A minibinder against bacterial dephospho-CoA kinase

The chemical problem at this site was to cover a greasy helical surface while accommodating the charges around it. The target, bacterial dephospho-CoA kinase (CoaE), presented Ile72, Val76, Ile80, Leu96, Leu99, Phe100, Leu104 and Val108, bordered by Arg79, Asp95 and Asp112. The binder was a 66-residue helical protein whose second helix lay across this patch. All structures were predicted, and every effect on binding was a computational judgment of a modelled interface, not a measurement.

Target sequence: MFTYQKKPQSFLNVNHRRSRTQPLARSWANSGIKTMKKIIIGFVGEMASGKGTACDYLIEKHKAGYHRFSTIMRDVLDRIHVEQSRVNMQILSRDLRQLFGEDLFAKVITEDVKADNNEIVCVDGIRRVADIEYLKTLPNFHLVHIYADEKTRFKRITERSENSDDKNKTFEQFLKDQQGETELTIPQVVAEATIKVENNGSKDELTKRIEELLNKLRA

Starting binder: MTKREIYRKALEKLDKVPPEFRLLVAAFIMIMVRDPADDEAIRRRLAMGPAGRESLRRYLEEKLRE

Here is the predicted structure of the unmutated complex.
Amino acid sequence: MFTYQKKPQSFLNVNHRRSRTQPLARSWANSGIKTMKKIIIGFVGEMASGKGTACDYLIEKHKAGYHRFSTIMRDVLDRIHVEQSRVNMQILSRDLRQLFGEDLFAKVITEDVKADNNEIVCVDGIRRVADIEYLKTLPNFHLVHIYADEKTRFKRITERSENSDDKNKTFEQFLKDQQGETELTIPQVVAEATIKVENNGSKDELTKRIEELLNKLRA
Amino acid sequence: MTKREIYRKALEKLDKVPPEFRLLVAAFIMIMVRDPADDEAIRRRLAMGPAGRESLRRYLEEKLRE
């Protein structure tokens, strides 16, 4: 059982049994779901691979819980009334890890996921192998690589910009952005993923593949 | 980590860092304890500037005595 939402349901039965936590043992009219397995999906992927689209779909269609590493820093800055600039978030993240341990945020996100009682829980912003150190010990955690080839990802970025006057200059910036410090560790995390979802096509194709994945994970 | 262990670790680090780094200790408390009552107490003490470090230390000591 969980502490903040409370509550309920339980291993209750023959094979339906419970969970006792509580109570119970309840009927199918409201308990056929009490043994429902929580599915935890961590997304990793290169810039503009479609991770956000996958998360948005799961949130909208399946009411997924959503947890992101950068939100931890944004929440702190908001709560202490300090500007949420990229520089402030980077300094906070680095200095906290240096002072309290490189695994600090992996511990925080894992506790947030454990406390989330939604059937499907998404974790976004995974960039380092350390980010999944504790998550991968949780039952039913799956690391999913959302993949799109470089040409497709560049096209997506330029279509969003609308004001690119120099395609070569914009492509150079795209390549430079991928070599940023926060992106250099993504291949190492991708090597840990056992599930790959291709996203070189339409949004509808992506959501179809996500539904197929969910059907397999629910089995 | 229990709340007591978190407060103890925060207090230990607060004594080791220069006063200007008390923000990092506050951030640690906020993300690990997750108690809204701490947020207001911490904000008031951060607003005191460097002098607030001693006030924050006393706050943590009181939490450990509870």

Each trial mutated the incumbent, the best binder up to that point.

1. Where V17I/R43W was made, predicted affinity climbed, and the variant became the incumbent. In the binder's loop, Ile17 touched target Leu99 just as valine had. In helix 3, Arg43 had hydrogen-bonded to the backbone of target Arg79 and rested on His81, whereas Trp43 packed on Arg79 and Ile80. Binder Met30 shifted toward target Asp75 and Val76, and binder Asp39 lost its salt bridge to Arg79. An indole covering nonpolar atoms plausibly outweighed the lost polar bonds, though neither mutation was tested alone.

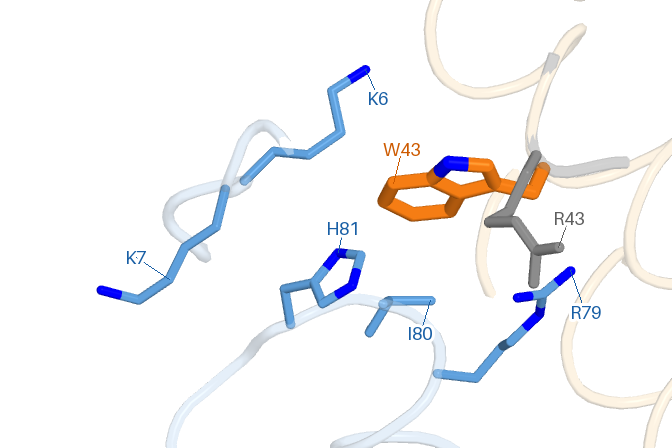
R43W near target Arg79, Ile80 and His81, with the old side chain gray, the new one orange and target residues blue. The close-ups each come from a single predicted structure, whose polar contacts are dashed; the description keeps to bonds found in a majority of the models.

2. After I17L/R34N, the binder was predicted to hold the target far more loosely than the incumbent did. No reliable bound arrangement emerged. Arg34, in a binder loop, had formed a salt bridge with target Asp112, which a short, neutral asparagine could not reproduce. That seemed a likelier cause than the conservative swap beside target Leu99.

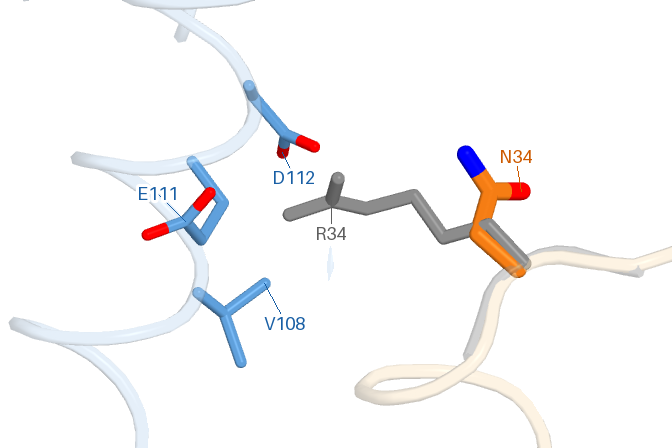
R34N near target Val108, Glu111 and Asp112.

3. Carrying F21W/L24G/A27K, the binder was computed to bind far worse and could not be placed with confidence. In its second helix, Phe21 had lacked a steady contact, but Leu24 had packed on target Asp95, Leu96 and Leu99, and Ala27 on Val76 and Leu96. Glycine removed a side chain and tends to weaken helices, while lysine brought bulk and charge to a greasy spot. Either could have sufficed.

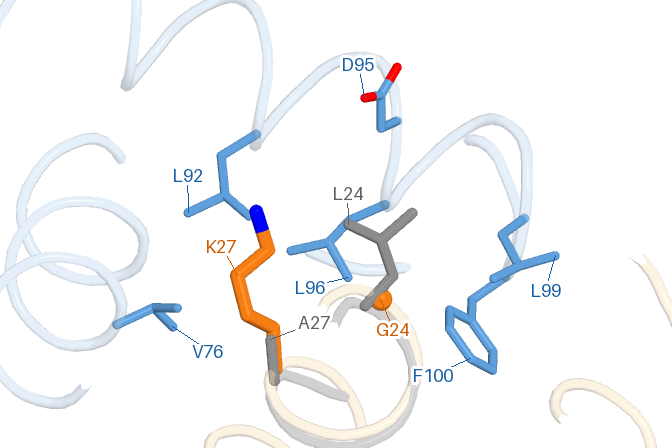
A27K and L24G near target Val76, Asp95, Leu96 and Leu99.

4. K9H/F28T/L46F seemed to hurt predicted binding severely, leaving the docking uncertain. Binder Lys9 and Phe28 had both leaned on target Phe100, with Phe28 also covering Leu104, while binder Leu46 had no consistent partner. Replacing the ring with a small, polar threonine probably left that hydrophobic surface uncovered.

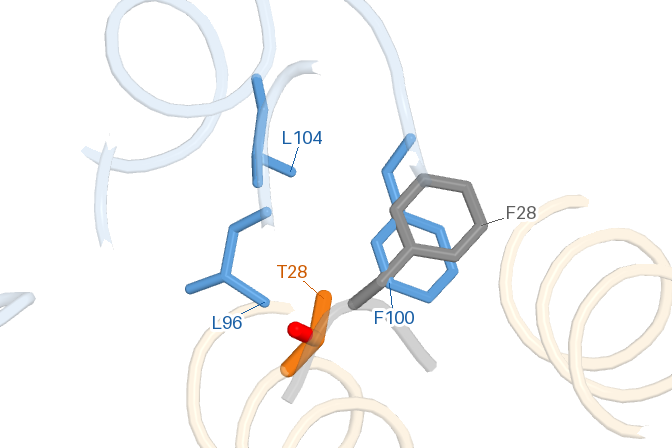
F28T near target Leu96, Phe100 and Leu104.

5. The I17N/F28Y/V33T variant showed improved binding in the model and took over as the incumbent. Binder Tyr28 kept the ring on target Phe100 and Leu104, Asn17 only grazed target Leu99, and Thr33, like the valine before it, had no steady contact. The contacts did not explain the gain, although they suggested that close packing from position 17 was dispensable.

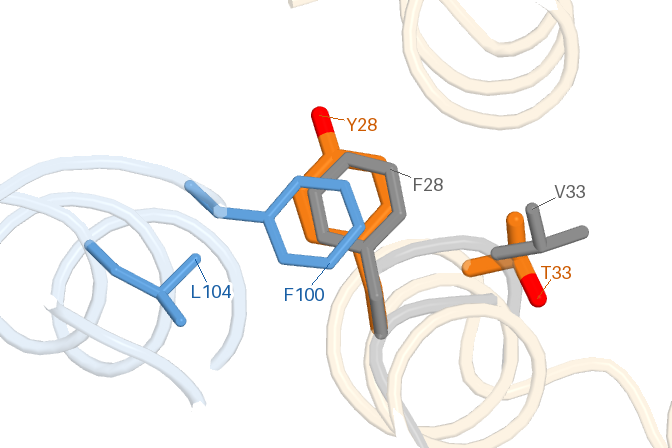
F28Y and V33T, with target Phe100 and Leu104.

6. Where M30F was made, predicted affinity climbed, and this mutation was carried forward too. In the incumbent's helix 2, Met30 had packed only on target Arg79, whereas Phe30 reached Pro23, Asp75, Val76 and Arg79. The broad, rigid ring appeared to bridge the target's helix and its N-terminal loop region. Binder Lys3, Ile6 and Thr33 also engaged target Trp28, while binder Lys9 lost a hydrogen bond to the Phe100 backbone and Ala27 left Leu96. As the only mutation, Phe30 could be credited with the gain.

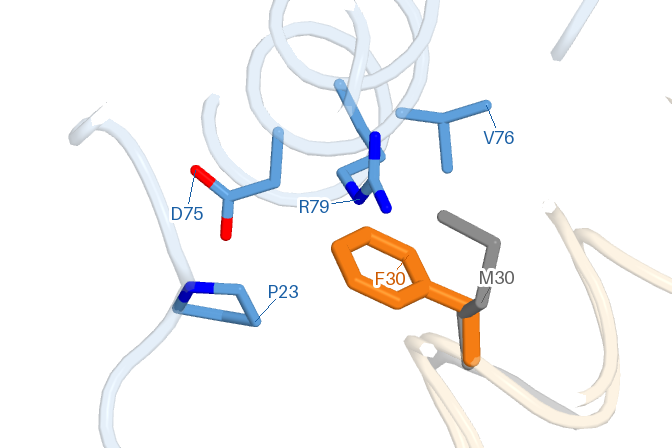
M30F near target Pro23, Asp75, Val76 and Arg79.

7. After I31K/D39Y, the modelled hold on the target was far looser than the incumbent's, with no dependable pose. Ile31, in binder helix 2, had sat against target Ile72 and Val108, where a lysine charge would be costly to bury. Tyr39, in helix 3, also gave up the salt bridge to target Arg79 that Asp39 had by then regained.

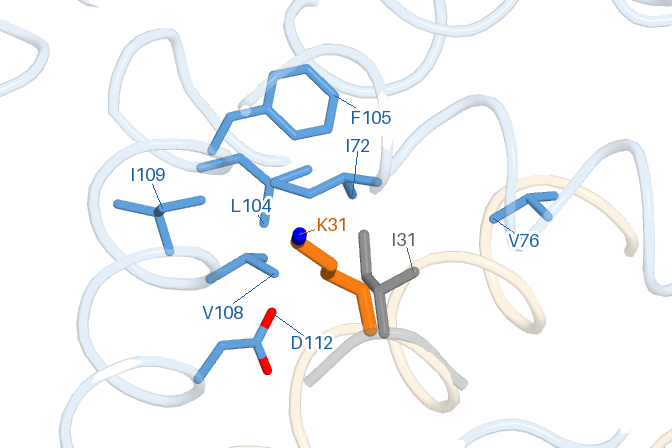
I31K near target Ile72, Val76, Leu104 and Val108.

8. Carrying K13R, the binder was predicted to bind like the incumbent, which stayed in place. In binder helix 1, either residue hydrogen-bonded to the backbone of target Leu99 and packed on Leu99 and Phe100, as suits a long aliphatic stem with a donor at its tip. Binder Lys9 recovered its bond to the Phe100 backbone without evident benefit.

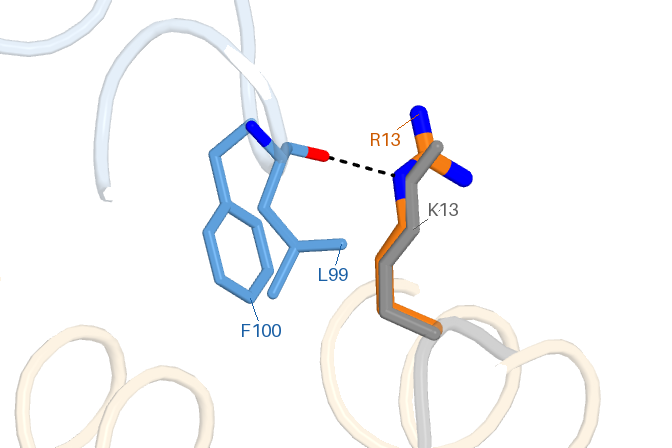
K13R beside target Leu99 and Phe100.

9. E20Q/L23M/W43L seemed to hurt predicted binding. Binder Gln20 lost the contact Glu20 had made with target Thr3. Leu23 had gathered target Tyr4, Phe11, Leu12 and Ile80, but Met23 kept only Ile80, and Leu43 reached Arg79 without Ile80. The binder shifted and let go of target Pro23 and Trp28. Thinner packing around Ile80 and the N-terminal region was a plausible cause.

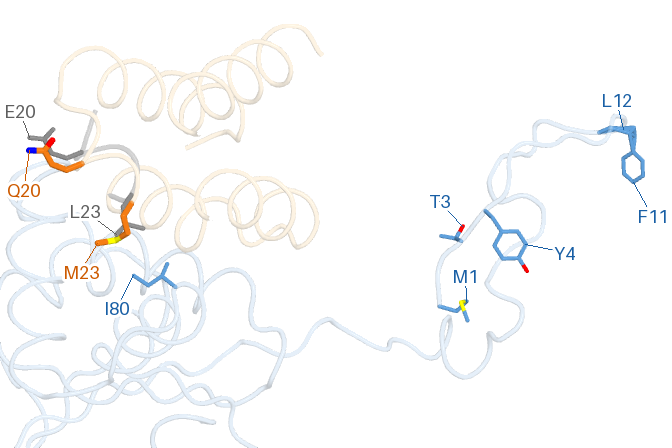
L23M and E20Q near target Thr3, Tyr4, Phe11, Leu12 and Ile80.

10. The E20Y/V25T/D39M variant showed sharply reduced binding in the prediction, and its placement was unreliable. Binder Glu20 had touched target Thr3, Val25 had just brushed Leu99 and Phe100, and Asp39 had paired with Arg79. Losing that pair may have mattered, but the winner of trial 1 had managed without it. A polar threonine may also have disturbed the binder's own packing.

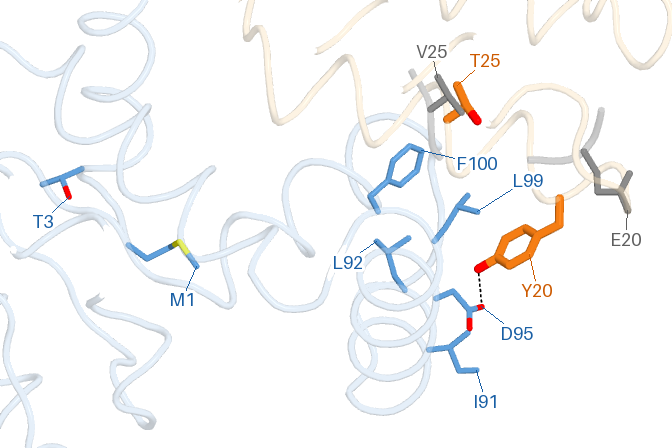
E20Y and V25T near target Thr3, Leu99 and Phe100.

11. Where R22N/P36A was made, computed affinity was preserved, and the incumbent was retained. Binder Arg22 had scarcely reached target Leu12, and Pro36, in helix 3, had rested on target Ala25. Neither replacement held a contact. Binder Phe30 also left target Pro23, and Arg34 lost a backbone hydrogen bond with target Arg26, so these peripheral contacts appeared to contribute little.

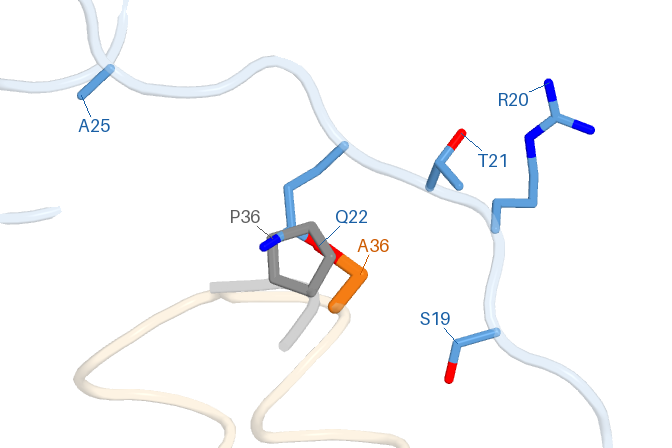
P36A near target Thr21, Gln22 and Ala25.

12. After I6M/M32Q, the binder was expected to hold on far more loosely, and no convincing complex formed in the model. Binder Ile6 had packed on target Trp28, while Met32 had covered Leu104 and Val108 and made a backbone hydrogen bond to Arg26. Glutamine has similar reach to methionine, but its amide was probably a poor match for those hydrocarbon side chains.

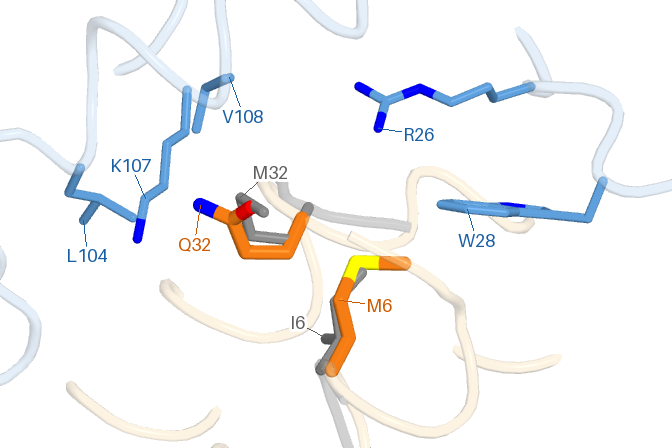
M32Q and I6M near target Arg26, Trp28, Leu104 and Val108.

13. Carrying L24F/F30L, the binder was predicted to bind worse than the incumbent. Binder Phe24 reached target Phe2, Ile91 and Leu92 but left Leu96. Leu30 kept target Val76 and Arg79, adding a backbone hydrogen bond to the latter, yet lost Pro23 and Asp75. The pose moved, and binder helix 1 came away from target Trp28. The new contacts apparently did not repay the lost ones, consistent with the value of a ring at position 30.

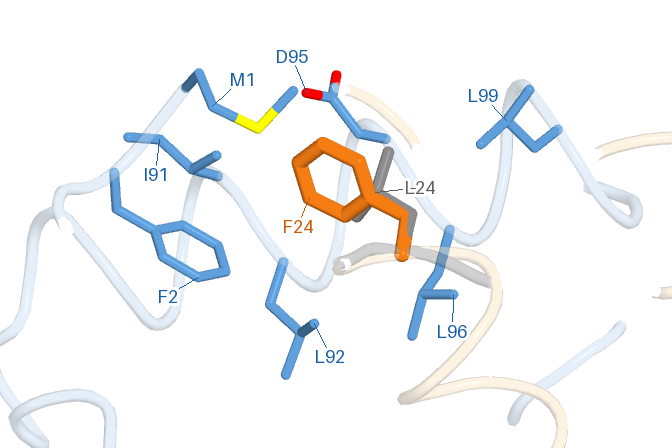
L24F near target Phe2, Ile91, Leu92, Asp95, Leu96 and Leu99.

14. L23Q/L24Q/I31Y seemed to hurt computed binding badly, with no trustworthy pose. Two binder leucines that had covered target Ile80, Leu96 and Leu99 became polar, and a bulky tyrosine replaced the isoleucine against target Ile72 and Val108. Lost hydrophobic contact and crowding were both plausible causes.

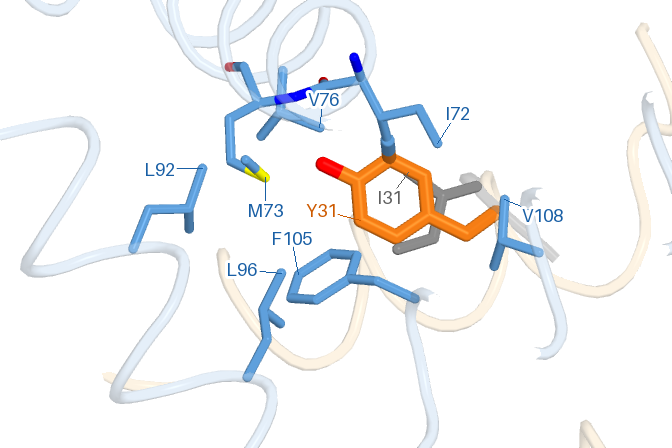
I31Y near target Ile72, Val76, Phe105 and Val108.

15. The F21L/V25I/Y28K variant showed greatly reduced predicted binding and no well-defined docking. In this incumbent, binder Phe21 had packed on target Met1, Phe2 and Leu99, Tyr28 had covered Phe100 and Leu104, and Val25 was marginal. As in trial 4, the loss accompanied removal of the ring at position 28, although the ring at 21 went too.

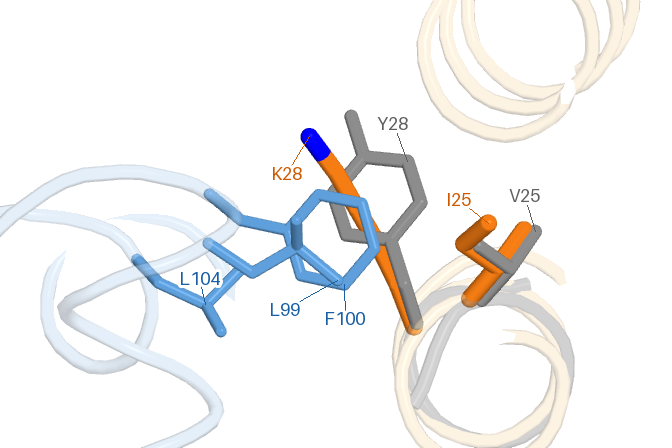
Y28K and V25I near target Leu99, Phe100 and Leu104.

16. Where I31L/W43R was made, predicted affinity fell steeply. Binder Leu31 kept target Ile72 and Val108 and added Val76, but the backbone hydrogen bond to target Arg26 was lost. The restored Arg43 hardly reached target His81 and gave up the packing on Arg79 and Ile80. The binder shifted away from target Pro23 and Trp28. Together with trials 1 and 9, this pointed to the value of Trp43, though the altered branching at position 31 may have contributed.

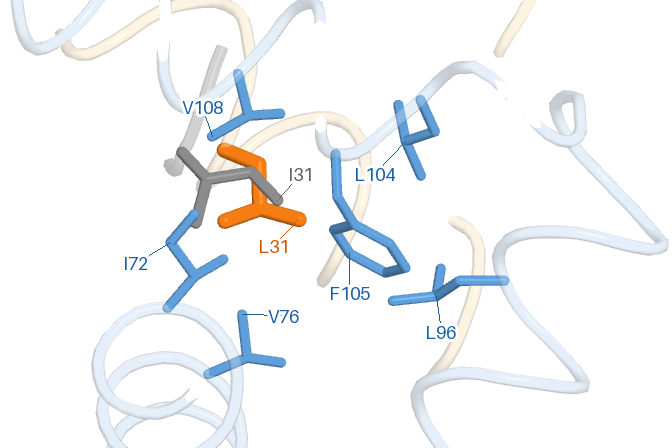
I31L near target Ile72, Val76, Leu104 and Val108.

The best design came from trial 6 and carried V17N/F28Y/M30F/V33T/R43W relative to the start. It was predicted to bind far better than the starting binder, with a confidently modelled interface.

Final binder: MTKREIYRKALEKLDKNPPEFRLLVAAYIFIMTRDPADDEAIWRRLAMGPAGRESLRRYLEEKLRE

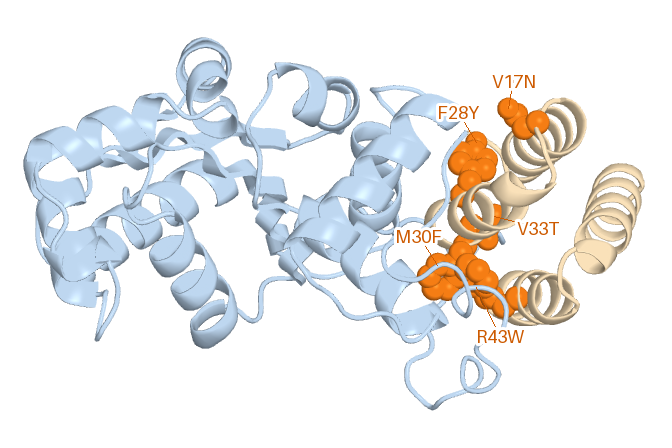
The whole final complex, with the target pale blue, the binder pale orange and side chains that differ from the start as orange spheres.

The predictions favored a hydrophobic face on binder helix 2: leucines at 23 and 24 against target Ile80, Leu96 and Leu99, a small Ala27 against Val76, and Ile31 and Met32 against Ile72, Leu104 and Val108. They favored aromatic rings at binder positions 28 (Phe or Tyr, on target Phe100 and Leu104), 30 (Phe, on Val76 and Arg79) and 43 (Trp, on Arg79 and Ile80). At the rim, the best design paired binder Arg34 with target Asp75 and Asp112, and binder Asp39 with target Arg79. Either Lys or Arg served at binder position 13, and positions 17, 22 and 36 appeared tolerant.

The predictions disfavored glycine, charges or amides in the hydrophobic face, loss of the rings, and removal of the rim charges. Only the preference for Phe over Met at position 30 and the tolerance at 13 were tested singly. The rest were inferred from mutations made together.